The starting design is a nanobody of 117 residues directed against an NlpC/P60 domain-containing protein from Actinomycetes, and modelling cannot place it on that target with any confidence.

The target sequence, which may be one domain of the protein, is: MDFGHSGEASRVAARAPVSSAPVSGRAKVAVETALAQVGDAYIYGAEGPDSFDCSGLTSYAWSAAGVSLPRSSGDQAGVGTPVSASQLQPGDLVFYYDPISHVGMYIGNGQIVDAANPSAGVRATSLYSMPYSGAVRVG

The starting nanobody sequence is: QLQLVESGGGLVQAGGSMRLSCAASGSISNNVDGWHRQAPGKQRELVAAIDDTGADYDDSVKGRFTISRDNTKNTVYLQMNSLKVEDTAVYYCARIDLSSVDGRTYWGQGTQVTVSS

Backbone model:
């Protein structure tokens, strides 16, 4: 929701331009899969189906869409096509910190889903809640 | 190359006010500006962000801090009121070019804010 949506991330992402390309069917599957995990535990090294680390969640979600990703967040940043923050579409991978040590999946409306840490688990949060370091499109 | 320079930090008593400034040598293009802070032993965390559609704040500072920018001076501000000891941190300004694919956040060098009781 554009202007009626309340949430810490929604205003920042509200100005992302409308892409001329539709969101792929694979990206929809990946997003739905990742969202289904909200509330699951964060466990370092976990790749699902019940618990995840950051790159484990993104790998799990995209595997459900038929796309295999490298295991680590740093390696995931090297696949696919780089996209700017204004070009983000649901399903895109968003990276954080320098050097890159965290990854989430863009879900639209200025939000990502990520497996954040043991206290937060898998959550939806603002695109810019952590130090942004780029994004890629894999599907 | 884009450069960001913070100023305005220092020592302030709890309950006091302070204004941080961040002067940018960058373009006035489509970007997000923000302030982050890092206390000793903690991760750098978002404090406030601003773009052309508005401003967002971390819950811990809502109602006390205000981010603004002056595009004619290419400067971003953080007005901090009702300061608490837990606001003590190094404050960094940040800029992200929303149109760039290089994925780079540009950071200032940081300015220390110390809130004494």
């Amino acid at each position: 929701m554009d202007f009626g949506h309340s949430g810490e991330a929604s205003r920042v992402a509200a100005r992302a331009p409308v892409s001329s390309a539709p969101v792929s069917g694979r990206a929809k599957v990946a997003v739905e899969t990742a969202l289904a995990q909200v509330g699951d535990a964060y466990i370092y090294g976990a790749e699902g189906p019940d618990s995840f680390d950051c790159s484990g969640l993104t790998s799990y979600a995209w595997s459900a869409a038929g796309v295999s990703l490298p295991r680590s967040s740093g390696d995931q940043a090297g696949v696919g096509t780089p996209v700017s923050a204004s070009q983000l579409q649901p399903g895109d991978l968003v990276f954080y910190y320098d050097p890159i040590s965290h990854v989430g999946m863009y879900i639209g409306n200025g939000q990502i889903v990520d497996a954040a840490n043991p206290s937060a688990g898998v959550r939806a949060t603002s695109l810019y809640s952590m130090p942004y370091s780029g994004a890629v499109r894999v599907g | 190359q884009l450069q960001l320079v913070e100023s305005g930090g220092g020592l302030v008593q709890a309950g006091g006010s302070m204004r941080l400034s961040c002067a940018a040598s960058g373009s006035i293009s489509n970007n997000v500006d923000g302030w982050h802070r890092q206390a000793p032993g903690k991760q750098r965390e978002l404090v406030a962000a601003i773009d052309d559609t508005g401003a967002d704040y971390d819950d811990s500072v809502k109602g006390r801090f205000t981010i603004s920018r002056d595009n004619t001076k290419n400067t971003v501000y953080l007005q901090m009121n009702s300061l608490k000891v837990e606001d003590t941190a190094v404050y960094y300004c940040a800029r992200i070019d929303l149109s760039s694919v290089d994925g780079r956040t540009y950071w200032g060098q940081g300015t220390q804010v110390t809130v004494s009781s």

Every structure described here, like every gain, loss or lack of change, is estimated by computation and has not been measured. Residues are numbered sequentially along each chain, without an antibody numbering scheme. Each trial makes one substitution in the baseline, the best design up to that point, and is judged against it.

In trial 1, S100W in the binder's CDR3 loop gives a poorer predicted binder. A small hydroxyl side chain becomes a bulky aromatic one, but neither version has a reliable position on the target, so there are no contacts to explain the decline. Serine is kept.

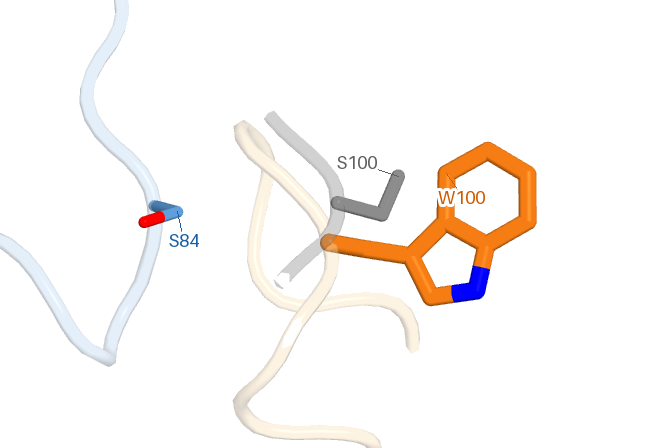
S100W beside target S84, with the old side chain in gray, the new one in orange and the target residue in blue. Here and below, any dashes link polar atoms that lie close in one sampled model; some don't hold up in repeat predictions, and the text doesn't count them.

Trial 2 makes the adjacent substitution S99D, and predicted affinity is higher. The nanobody now takes up a defined position, in which D99 forms a hydrogen bond to S86 in a helical stretch of the target. A carboxylate accepts hydrogen bonds well and reaches farther than a serine hydroxyl, which may help anchor CDR3 here. S99D enters the baseline.

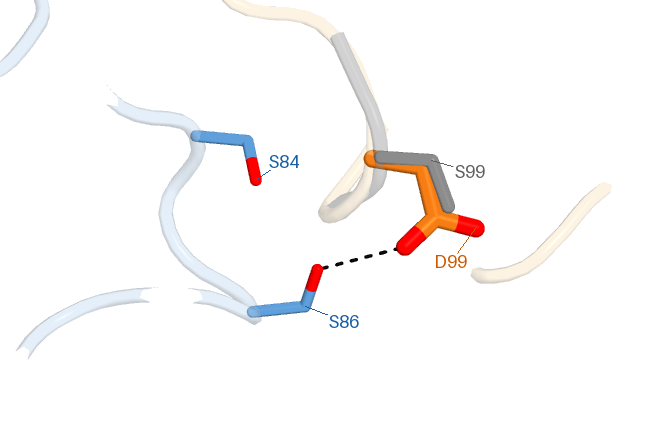
S99D with target residues S84 and S86.

With G103P, also in CDR3, trial 3 is inferior by the score. Glycine only grazes target Y132, S133 and G134, whereas proline rests against all three. The nanobody shifts: its L98 gains contact with target Y128 but loses a backbone hydrogen bond to target S84, and its V101 leaves target P82. The added packing seems not to repay these losses, and glycine stays.

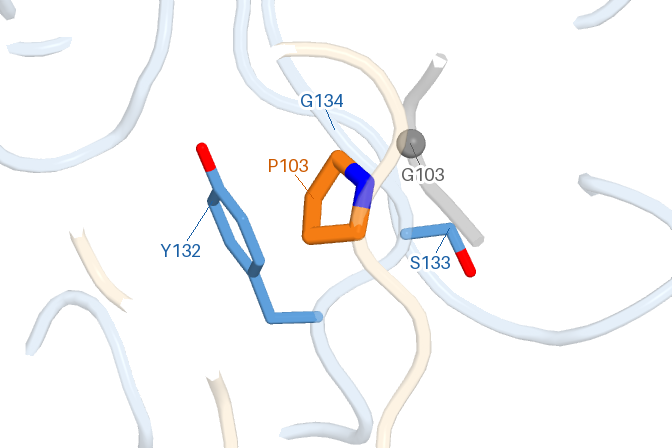
G103P with target residues Y132, S133 and G134.

Trial 4 introduces N30Y in CDR1, and predicted affinity is lower. Tyrosine, like asparagine, makes only glancing contact with target S86, so the ring adds little to the interface. Meanwhile the binder moves and the backbone of its L98 loses the hydrogen bond to target S84, a plausible source of the decline.

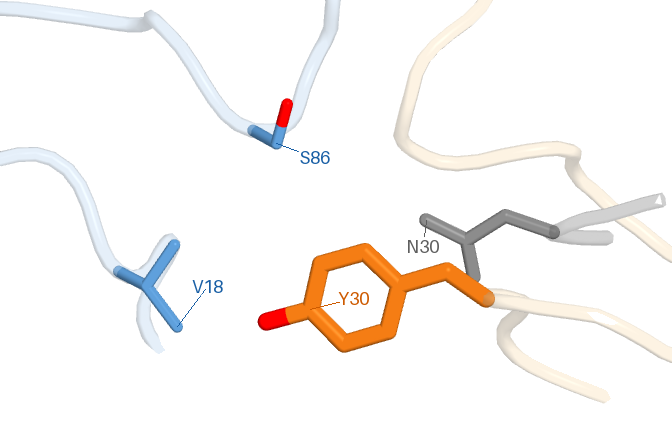
N30Y with target residues V18 and S86.

G103Y, in trial 5, yields a far poorer predicted binder. The light contact of glycine with target Y132, S133 and G134 gives way to a complex with no dependable arrangement. Together with the proline result, this suggests that the position has little spare room, or that the loop needs the backbone freedom of glycine.

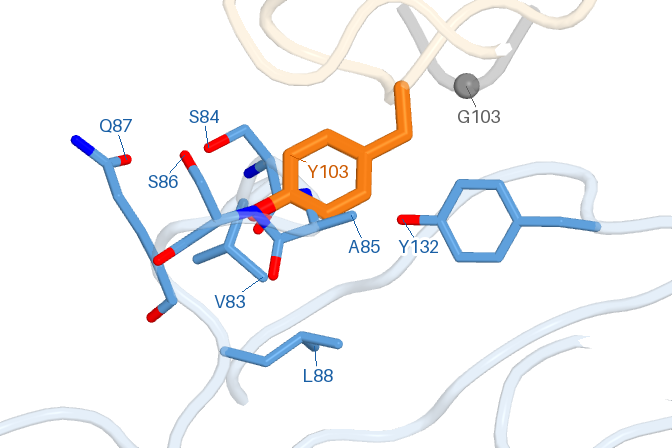
G103Y laid onto the earlier design's pose, with target residues V83 to L88 and Y132.

Predicted affinity is much lower in trial 6, which makes the CDR3 substitution T105I. Threonine forms a hydrogen bond to the backbone of target Y132, while the isoleucine variant cannot be placed reliably. Isoleucine is branched like threonine but has no hydroxyl, so the missing bond is a likely cause, perhaps along with the extra bulk.

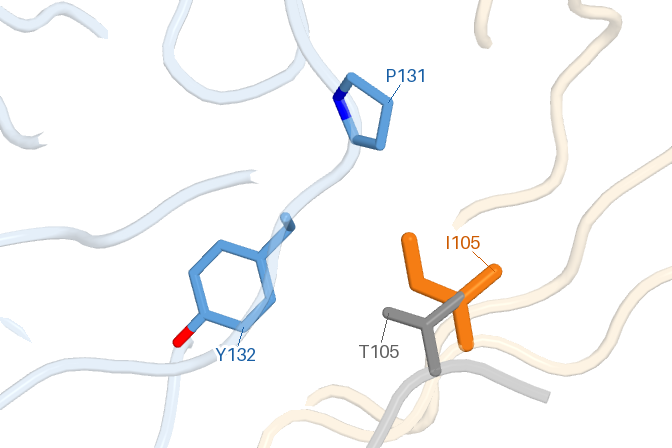
T105I with target residues P131 and Y132.

Trial 7 tests I96R in CDR3, and the variant is far inferior by the score. Isoleucine lies against the target's Y128 and Y132; with arginine, no clear binding mode emerges. A long, charged side chain is probably a poor match for a spot where a compact hydrocarbon fits against two aromatic residues.

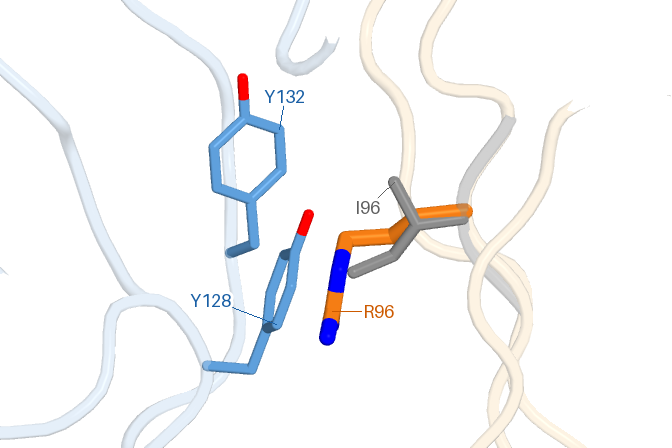
I96R laid onto the earlier design's pose, with target residues Y128 and Y132.

In trial 8, G103L makes predicted affinity much lower. Where glycine skims target Y132, S133 and G134, leucine leaves the nanobody's position uncertain. Cyclic, aromatic and aliphatic replacements have all fared worse, which strengthens the inference that this position depends on the small size or flexibility of glycine.

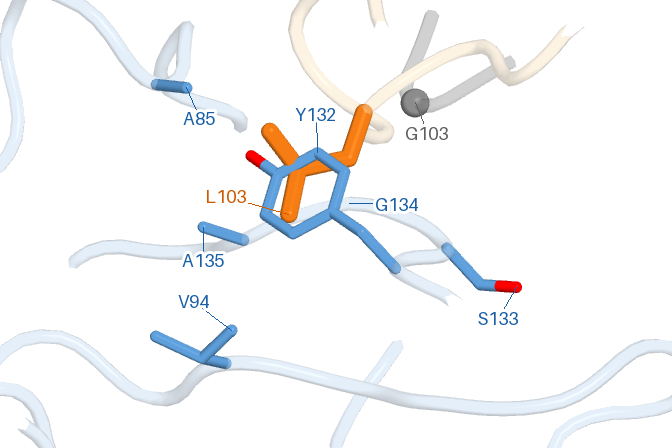
G103L laid onto the earlier design's pose, with target residues A85, V94 and Y132 to A135.

The CDR3 substitution L98F gives a poorer predicted binder in trial 9. The backbone of leucine forms hydrogen bonds to target S84, A85 and S86. Phenylalanine keeps those to A85 and S86 and presses against target R15, A85, S86 and Y128, while binder N30 gains a hydrogen bond to R15. The bond to S84 is lost, however, and the backbone's alignment may matter more than the added contacts.

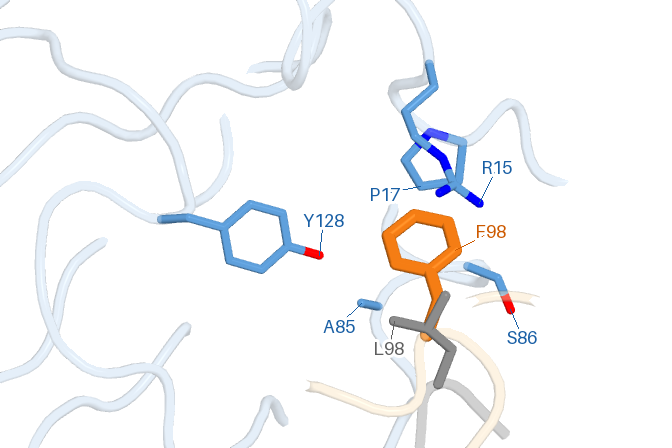
L98F with target residues R15, P17, A85, S86 and Y128.

Trial 10, V101F in CDR3, is inferior by the score. Both side chains sit against P82, V83 and S84 in a loop of the target, so the contacts alone do not explain the difference. The larger ring finds no new partner and may simply be harder to accommodate.

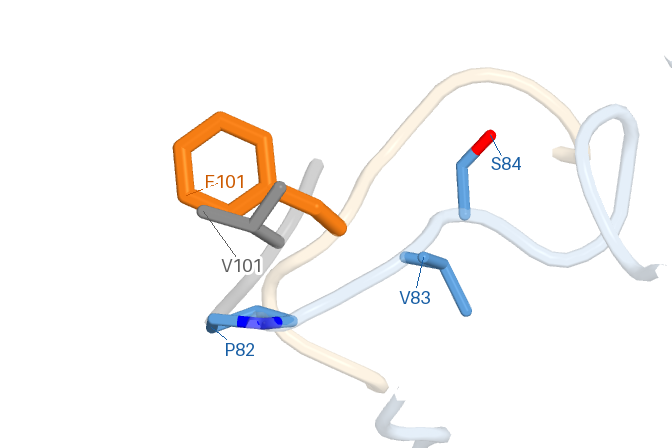
V101F with target residues P82, V83 and S84.

Trial 11 makes V101A at the same position, and predicted affinity is essentially unchanged. Alanine still meets target P82 and V83 but no longer reaches S84. A methyl group appears to supply most of what this site needs, though with no clear gain the baseline retains valine.

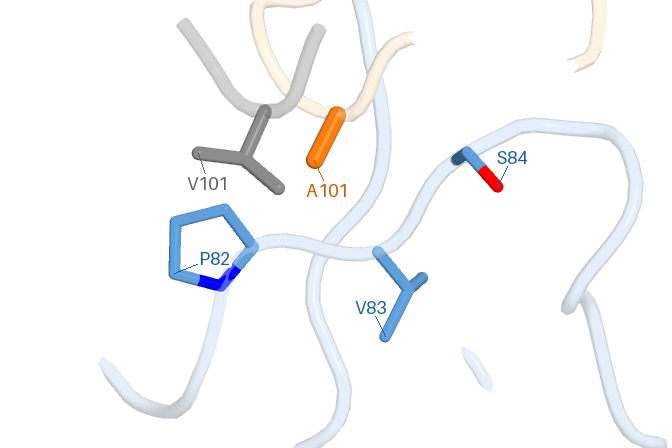
V101A with target residues P82, V83 and S84.

I96V, in trial 12, is about level with the baseline by the score. Valine, one carbon smaller, keeps the contacts with target Y128 and Y132. The nanobody shifts, and its T105 gains a hydrogen bond between its own backbone and that of target Y132. Either branched hydrocarbon seems to suit the tyrosines, and isoleucine is retained.

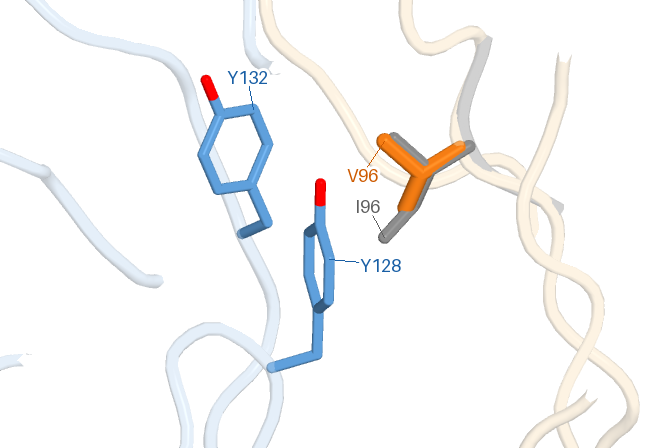
I96V with target residues Y128 and Y132, the old binder laid onto the new pose.

Trial 13 places A55I in CDR2 and produces a better predicted binder. Neither alanine nor isoleucine touches the target consistently, so direct contacts do not account for the gain. An effect on the shape of CDR2 is possible but remains conjecture. The baseline now carries A55I as well as S99D.

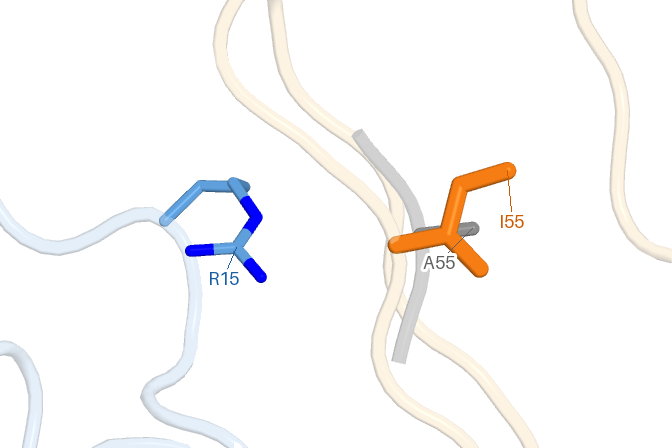
A55I with target residue R15, the old binder laid onto the new pose.

Against this baseline, L98N in trial 14 has lower predicted affinity. Asparagine keeps the backbone hydrogen bonds to target S86 and adds a hydrogen bond to target Y128, but those to target S84 and A85 disappear. As with phenylalanine, a new contact apparently fails to make up for a less complete set of backbone bonds.

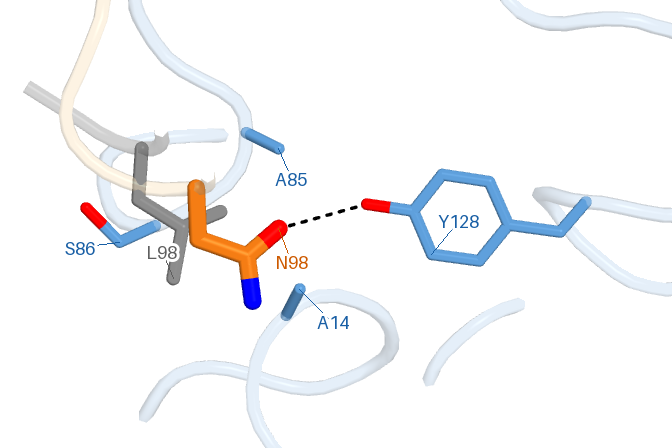
L98N with target residues A14, A85, S86 and Y128.

In trial 15, V101G gives a far poorer predicted binder. Valine rests on target P82, V83 and S84, whereas the glycine variant has no trustworthy placement. Since alanine was tolerated, the position probably needs at least a small side chain, either to touch the target loop or to restrain CDR3.

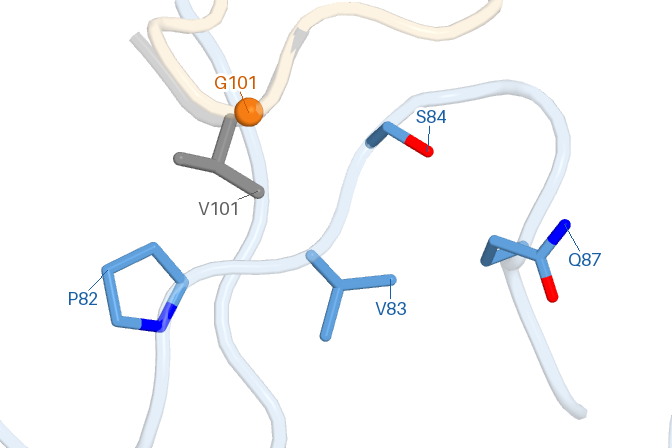
V101G with target residues P82, V83, S84 and Q87.

Trial 16 makes V32A in CDR1, and the result is far superior by the score. Alanine lies against target Y128 as valine did, but the nanobody settles differently. In CDR2, A49 now meets Y128, and D51 gains a hydrogen bond to it and a salt bridge with target R15, while binder Q43 loses contact with target Y97. The smaller side chain may let CDR2 close in around Y128. V32A joins the baseline.

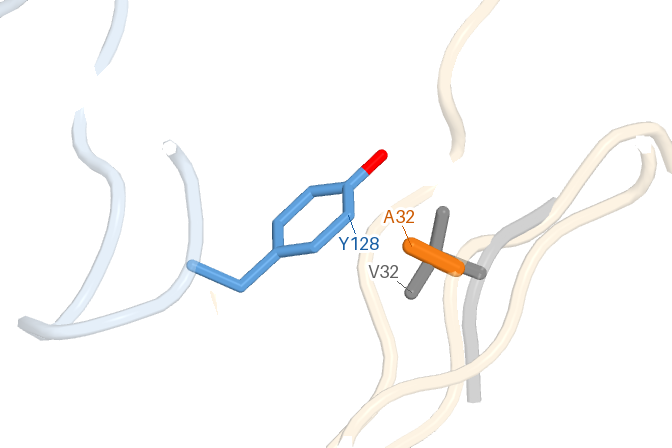
V32A with target residue Y128.

The best design of the series therefore combines V32A, A55I and S99D. It is a far better predicted binder than the starting nanobody, and its interface is modelled with confidence.

Its sequence is: QLQLVESGGGLVQAGGSMRLSCAASGSISNNADGWHRQAPGKQRELVAAIDDTGIDYDDSVKGRFTISRDNTKNTVYLQMNSLKVEDTAVYYCARIDLDSVDGRTYWGQGTQVTVSS

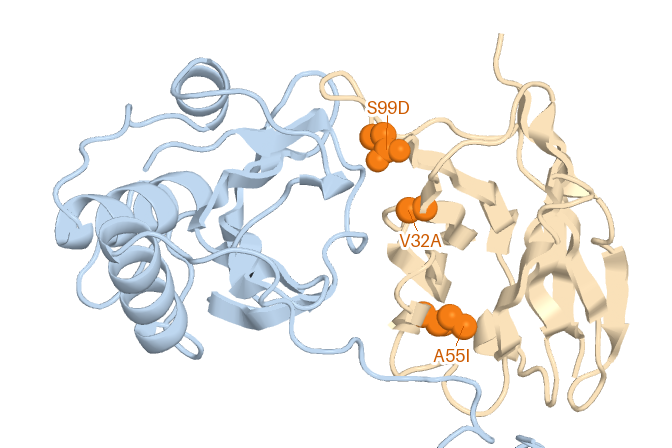
The whole final complex, with the target in pale blue, the binder in pale orange and the side chains that differ from the start as orange spheres.

The predictions favor a binder whose CDR3 engages two stretches of the target, P82 to S86 and Y128 to Y132. Along the first, binder L98 supplies backbone hydrogen bonds and is preferred to phenylalanine or asparagine, aspartate at 99 bonds to target S86, and position 101 needs a small hydrophobic side chain, valine or alanine. Along the second, binder position 96 suits a branched hydrocarbon, isoleucine or valine, against the two tyrosines. Threonine is favored at 105 for its bond to the backbone of target Y132, and glycine at 103.

Around target Y128 and R15, the predictions favor a small residue, alanine, at binder position 32, along with close contact from CDR2. There A49 and D51 meet Y128, the acidic D51 and D56 form salt bridges with R15, and T53 and the backbone of G54 add hydrogen bonds to that arginine. Framework residues L46 and W107 rest on target S129 and P131, respectively. These CDR2 and framework contact residues were not varied, so their roles rest on the modelled structure alone. Isoleucine is preferred to alanine at binder position 55, for reasons the contacts leave open.

The substitutions to avoid in the binder, by these predictions, are aromatic residues at 30, 98, 100 and 101, arginine at 96, glycine at 101, isoleucine at 105, and rigid or bulky residues at 103. On this surface, modest side chains that preserve the backbone hydrogen bonds are generally expected to serve better than large ones that merely add contact.